An arginine, exposed on a helix between two valines, gave this site its character: a positive charge in the middle of a greasy surface. The target was the ATP-cone domain of the transcriptional repressor NrdR from Oceanobacillus iheyensis, and the binder was a 66-residue, three-helix minibinder.

Target: LIVVKKDGVRQEFSREKLMRGLIRACEKRPVALETIESIALEVEKKLRNAGNPEVSSNSIGEMVMELLSKVDEVSYVRFASVYRQFKDITV

Starting binder: SEEERKARIDELWKELDKLAIEFLRLIREGAPEEEIQEVLRKVLRVGHELKIERIKEDPSWFQLDQ

Here is the predicted structure of the unmutated complex.
Amino acid sequence: LIVVKKDGVRQEFSREKLMRGLIRACEKRPVALETIESIALEVEKKLRNAGNPEVSSNSIGEMVMELLSKVDEVSYVRFASVYRQFKDITV
Amino acid sequence: SEEERKARIDELWKELDKLAIEFLRLIREGAPEEEIQEVLRKVLRVGHELKIERIKEDPSWFQLDQ
């Protein structure tokens, strides 16, 4: 499974890298590590079930925002504002 | 300078949390759109400053952002 970034760089999908990004986004928030791990696993599951060998980093970000908004709305706003663009923030 | 950067990042996270809480409160209360947008601009400004400081610290952690 390959992640294609906006600049065209291709990297192999890494759940560990996704985990690190999520942990940093939720720093000092009441979000358990188990919950963060569940989000990362669900994202990987969705990507692999889609059957496409390549995925955009934007698609990963969208999945993360959807799952995170259900867990901690403050963490969701933080993630969107730091890691994403303004147009990605929705109610 | 590196210690100052870490302190700045910590302050920016605290400010971002405060602004995010206010942003969500205004939405929940149905505040005027102009007031919501003003707070959102502040959220995005602080988030942008955090992104810049984090890139200087460790460029590799922005893999999801692109």

Structures and binding outcomes alike were predicted in silico, not measured. Each round changed the best design so far, the template, and was compared with it. Residues belong to the binder unless marked as the target's.

Round 1 changed D to G at position 17 and D to I at position 58, and predicted affinity fell sharply. D17 had formed a salt bridge with target R78, while D58 had only grazed target R24. The variant could not be placed reliably, so a lost bridge or a glycine-weakened helix remained a guess. The start stayed the template.

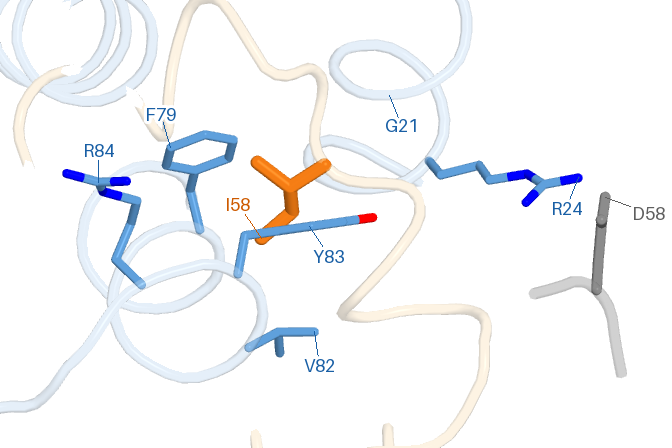
D to I at position 58, laid onto the earlier pose, with the old side chain gray, the new one orange and target residues, including R24 and Y83, blue. Only one of the repeated predictions is pictured each time, with dashes for its possible hydrogen bonds; the description keeps to bonds found in a majority of the models.

Round 2 changed R to Y at position 54, and modelled binding improved. The arginine had sat close to target R24, positive against positive. The tyrosine rested against target R24 and V82, and E57 gained a salt bridge to that arginine. Trading repulsion for packing was the likely benefit, and this became the template.

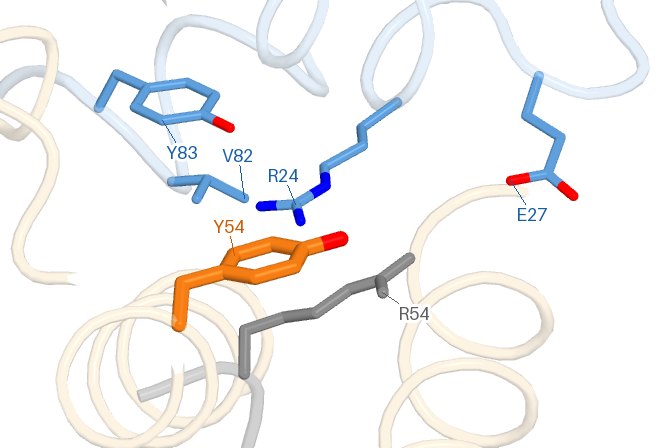
R to Y at position 54, with target R24, E27, V82 and Y83.

With round 3's changes, D to N at position 17, F to W at position 23 and L to P at position 24, the predicted hold loosened. Position 17 exchanged salt bridges to target R29 and R78 for a hydrogen bond to the latter. W23 kept only target V77, and P24 only target E73. Proline may also have strained helix 1. None was kept.

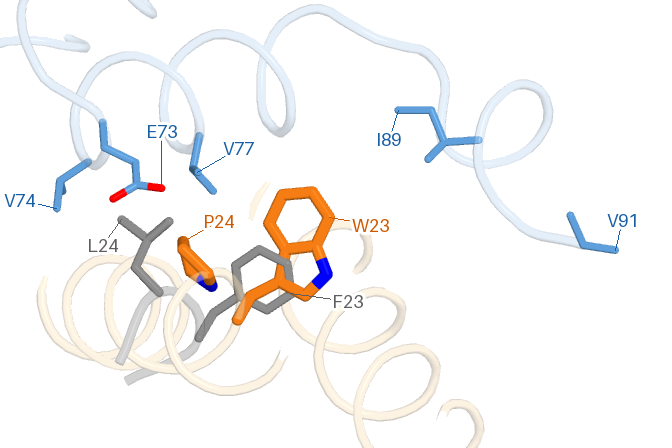
L to P at position 24 and F to W at position 23, with target E73, V74 and V77.

Round 4, I to L at position 27 and L to Y at position 44, was worth a look because it hardly moved predicted binding. Position 27 still met target V91. Y44 extended leucine's contacts with target S81 and F86 to target A80, Q85 and I89, adding backbone hydrogen bonds. The contacts did not explain the tie, and the template stood.

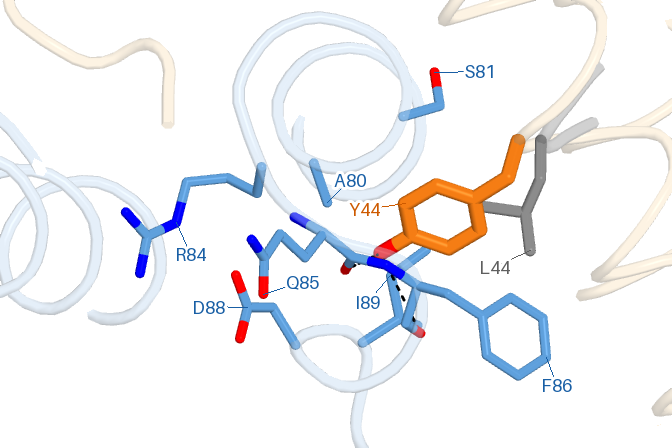
L to Y at position 44, with target S81, Q85 and F86.

Carrying W to R at position 13 and Q to Y at position 63, the round 5 binder was improved in predicted binding and became the template. Position 13 left target R24 and V82 for a salt bridge with target E27, despite nearby positive charges. Position 63, previously almost free, settled against target V3, Q11 and K17 and hydrogen-bonded to the target's S14 backbone. Either change could have contributed.

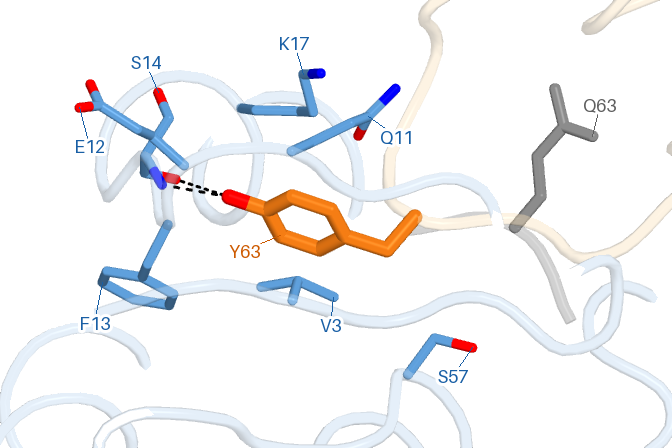
Q to Y at position 63, old binder laid onto the new pose, with target V3, Q11 and K17.

For round 6, L to N at position 44 and Y to Q at position 63, the computed result was near parity, so the template stayed. N44 met target F86 as leucine had. Q63 lost the tyrosine's contacts while L64 picked up target F79, suggesting that the ring was dispensable or its loss was offset.

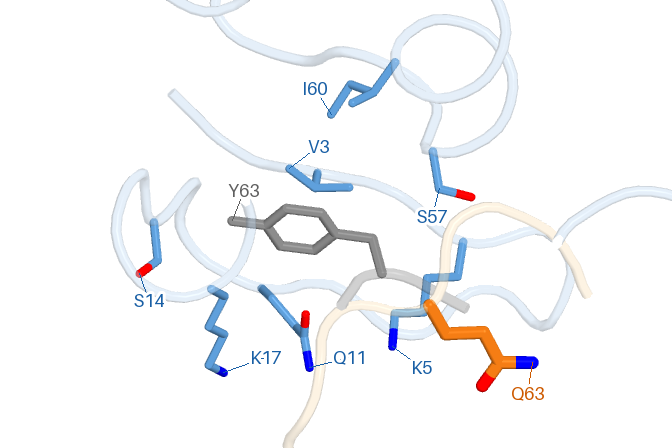
Y to Q at position 63, with target K5, Q11 and S57.

Round 7 changed F to Y at position 62, and predicted affinity stayed about level. The phenylalanine had no consistent partner in this template. The tyrosine touched target K5 and made a backbone hydrogen bond with it, apparently to little effect, and was not kept.

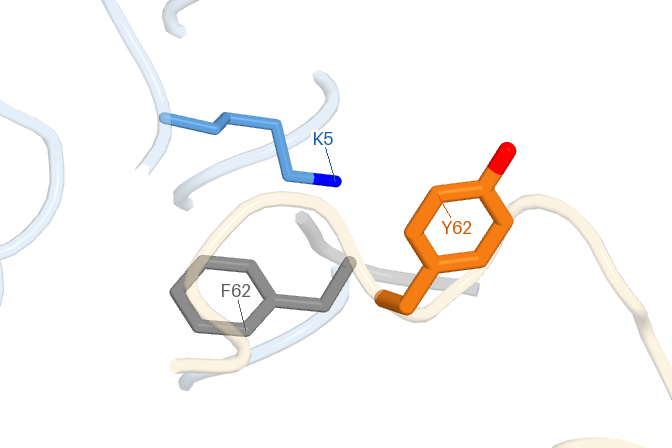
F to Y at position 62, old binder laid onto the new pose, with target K5.

Round 8 changed D to E at position 17 and K to W at position 51, and modelled binding deteriorated. E17 kept the bridge to target R78 and added target R29, but left target V74. W51 met only target V82, like the lysine, and R28 lost its bridge to target E73. The cause was unclear, and both were dropped.

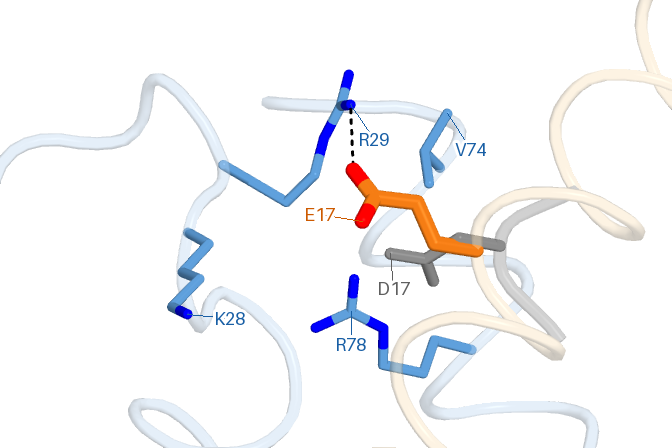
D to E at position 17, with target R29, V74 and R78.

With W to Y at position 61 and D to E at position 65 in round 9, the predicted hold was essentially unchanged. The smaller ring kept target Y83 but lost target G21 and R24, and either acid merely skimmed the surface. Tryptophan seemed unnecessary, though the template stayed.

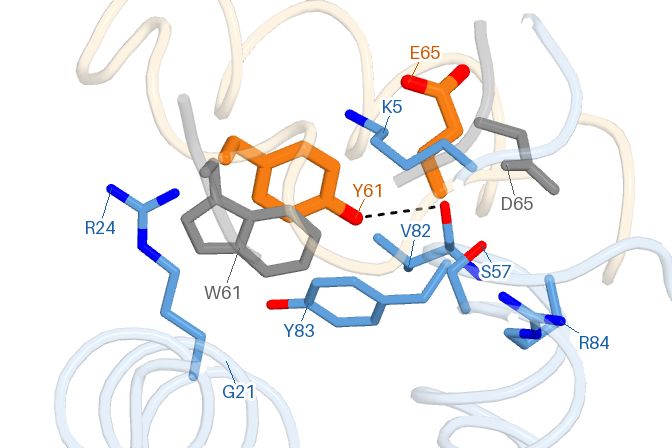
W to Y at position 61 and D to E at position 65, with target R24, S57 and Y83.

Round 10, W to Y at position 61, Y to Q at position 63 and D to F at position 65, deserved a look because it improved predicted binding. Y61 moved to target R20 and Q63 to target K5. Where aspartate had made little contact, F65 nestled among target L18, G21, I60, G61, V64, F79 and Y83. Filling that hydrophobic pocket was a plausible explanation, though not tested alone. All three entered the template.

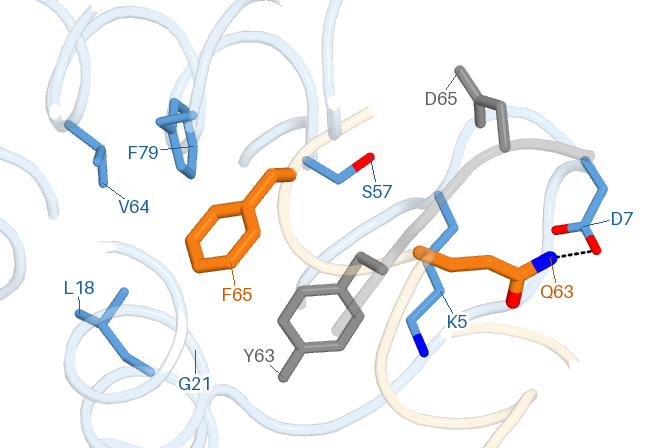
D to F at position 65 and Y to Q at position 63, old binder laid onto the new pose, with target K5, L18 and F79.

Carrying F to Y at position 23, L to R at position 24 and L to Y at position 64, the round 11 binder was about unchanged in predicted binding. Y23 lost target V91, and the new arginine bridged to target E73 but left target V74. Y64 spread beyond target K17 and L18 onto target V3, Q11, F13 and I60. Gains and losses may have cancelled, and nothing was kept.

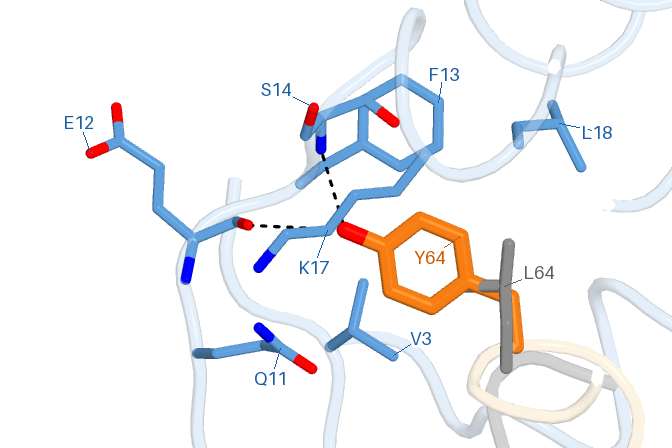
L to Y at position 64, with target V3, F13, K17 and L18.

For round 12, L to F at position 16, F to A at position 23 and K to N at position 51, the computed result was a large loss. F16 reached beyond target R78 to target V77 and S81, A23 lost target I89 and V91, and N51 scarcely reached target V82. The binder shifted, taking L50 and Y54 off that valine too. Redistributing bulk along helix 1 may have spoiled the fit. The template stood.

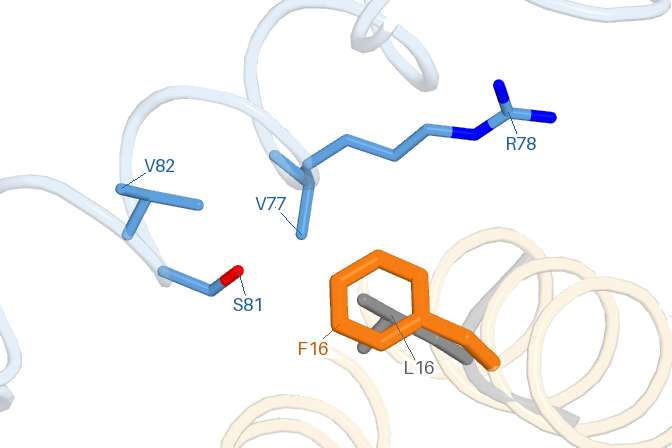
L to F at position 16, with target V77, R78 and S81.

Round 13 changed R to V at position 13, and predicted affinity stayed roughly level. The arginine had lain against target E27, K28 and R78, whereas valine hardly reached the target, so those contacts seemed to matter little. The template kept its arginine.

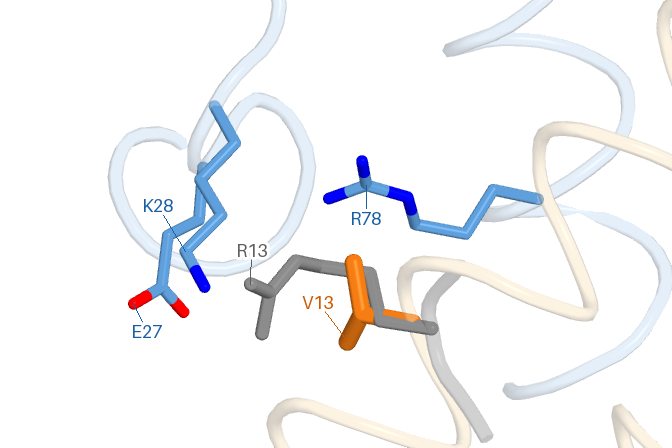
R to V at position 13, with target E27, K28 and R78.

Round 14 changed Y to P at position 54, and modelled binding deteriorated badly, with no dependable placement. Proline removed the ring that had covered target R24 and V82 and, lacking a backbone NH, probably disrupted helix 2. The tyrosine stayed.

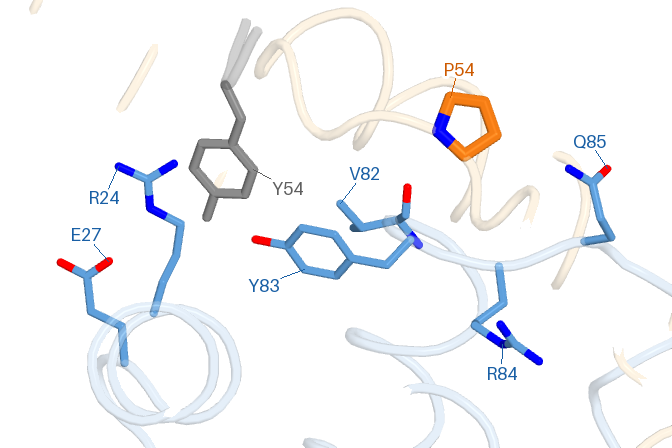
Y to P at position 54, laid onto the earlier pose, with target R24 and V82.

With round 15's changes, R to Q at position 13, D to E at position 17 and Y to L at position 61, the predicted hold tightened. Q13 kept only target E27, E17 switched its bridge from target R78 to target R29, and L61 moved from target R20 to target K17 and G21. D10 also gained a bridge to target K28. Less positive charge may have suited this basic patch, but E17 had also appeared in a losing pair, so the credit went to the set, which became the template.

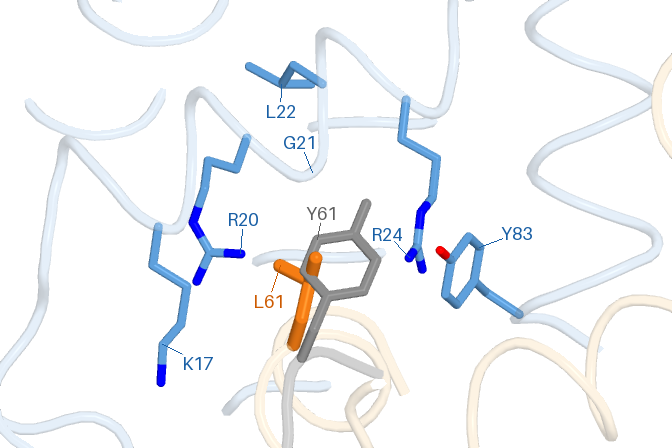
Y to L at position 61, with target K17, R20 and G21.

Round 16, S to D at position 60 and F to E at position 65, merited a look because it impaired predicted binding. D60 replaced hydrogen bonds to target K5, Q11 and K17 with a salt bridge to the last. E65 lost phenylalanine's pocket contacts, presumably because burying a charge is costly. Neither was kept.

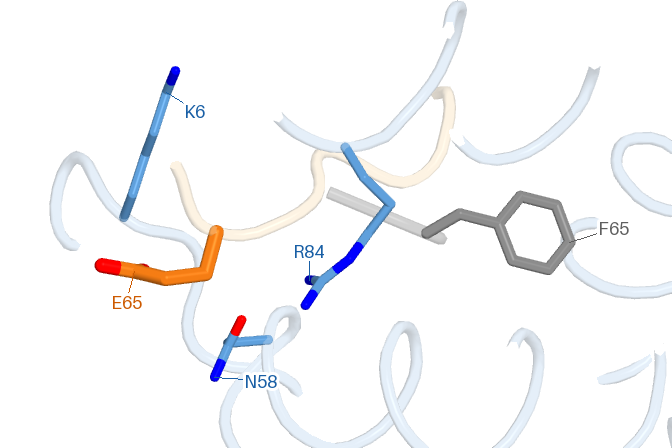
F to E at position 65, old binder laid onto the new pose, with target K6, N58 and R84.

Carrying L to M at position 16 and F to D at position 65, the round 17 binder was impaired in predicted binding and set aside. M16 lay against target R78 as leucine had, while D65 abandoned the pocket for a bridge to target K5. The vacated pocket was again the likelier cause.

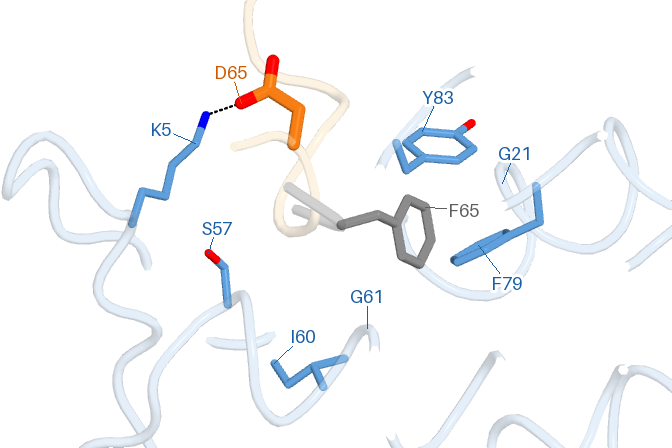
F to D at position 65, with target K5, I60, F79 and Y83.

For round 18, E to D at position 17, L to K at position 50 and L to Y at position 61, the computed result was a large loss. D17 bridged to target R78 instead of target R29, and Y61 left target K17 while gaining target R20, R24 and Y83. K50 kept leucine's contact with target V82 but brought positive charge near target R78, a plausible penalty. The template stood.

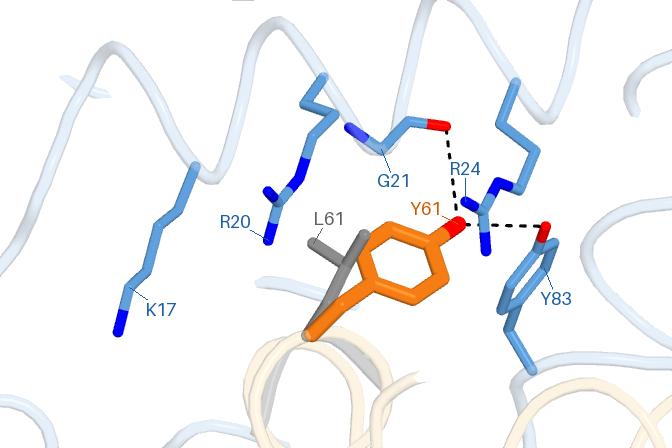
L to Y at position 61, with target R20, G21, R24 and Y83.

Round 19 changed E to D at position 17 and L to Y at position 50, and predicted affinity fell steeply. D17 again moved to target R78. Y50 touched target R24 as well as target V82, while Y54 lost that valine, suggesting crowding. Neither change was isolated, and neither was kept.

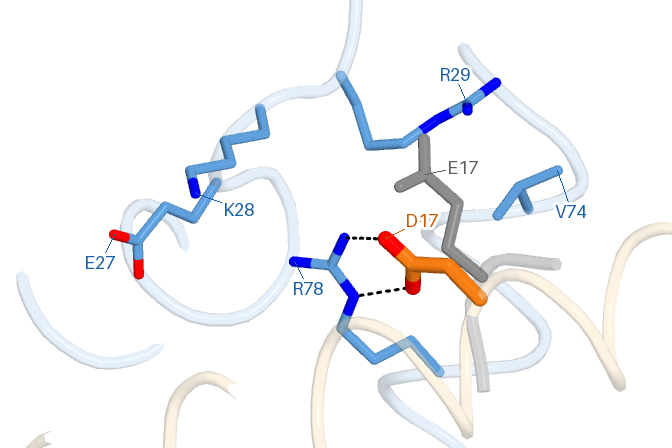
E to D at position 17, with target R29, V74 and R78.

The best design was that of round 15, predicted to bind far better than the start. Its net changes were W to Q at position 13, D to E at position 17, R to Y at position 54, W to L at position 61 and D to F at position 65.

Best binder: SEEERKARIDELQKELEKLAIEFLRLIREGAPEEEIQEVLRKVLRVGHELKIEYIKEDPSLFQLFQ

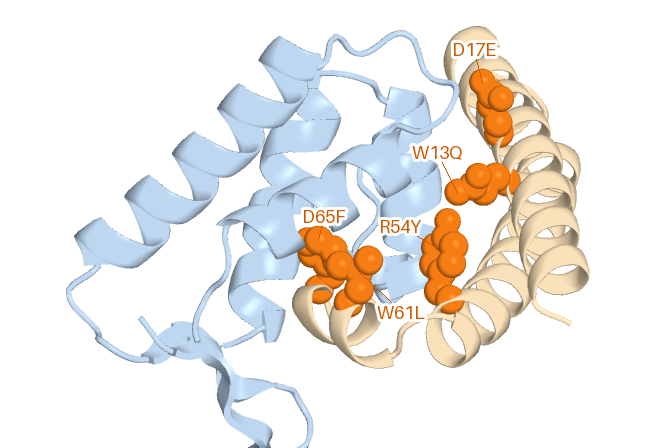
The whole final complex, target pale blue and binder pale orange, with side chains that differ from the start as orange spheres.

Overall, the predictions favored a tyrosine at position 54 against target R24 and V82, the only gain traced to a single change. With less direct evidence, they favored phenylalanine at 65 in the pocket around target L18, F79 and Y83, and a modest hydrophobe such as leucine at 50. Along helix 1, the preferred designs had hydrophobic residues at 23 and 24 near target V77, and an acid at 17 facing target R29 or R78. Positions 13, 44, 62 and 63 seemed tolerant, and extra contacts alone promised nothing. The things to avoid, by these predictions, were proline or glycine in the contacting helices, positive charge at 50 or 54, extra bulk at 50 and an acid at 65.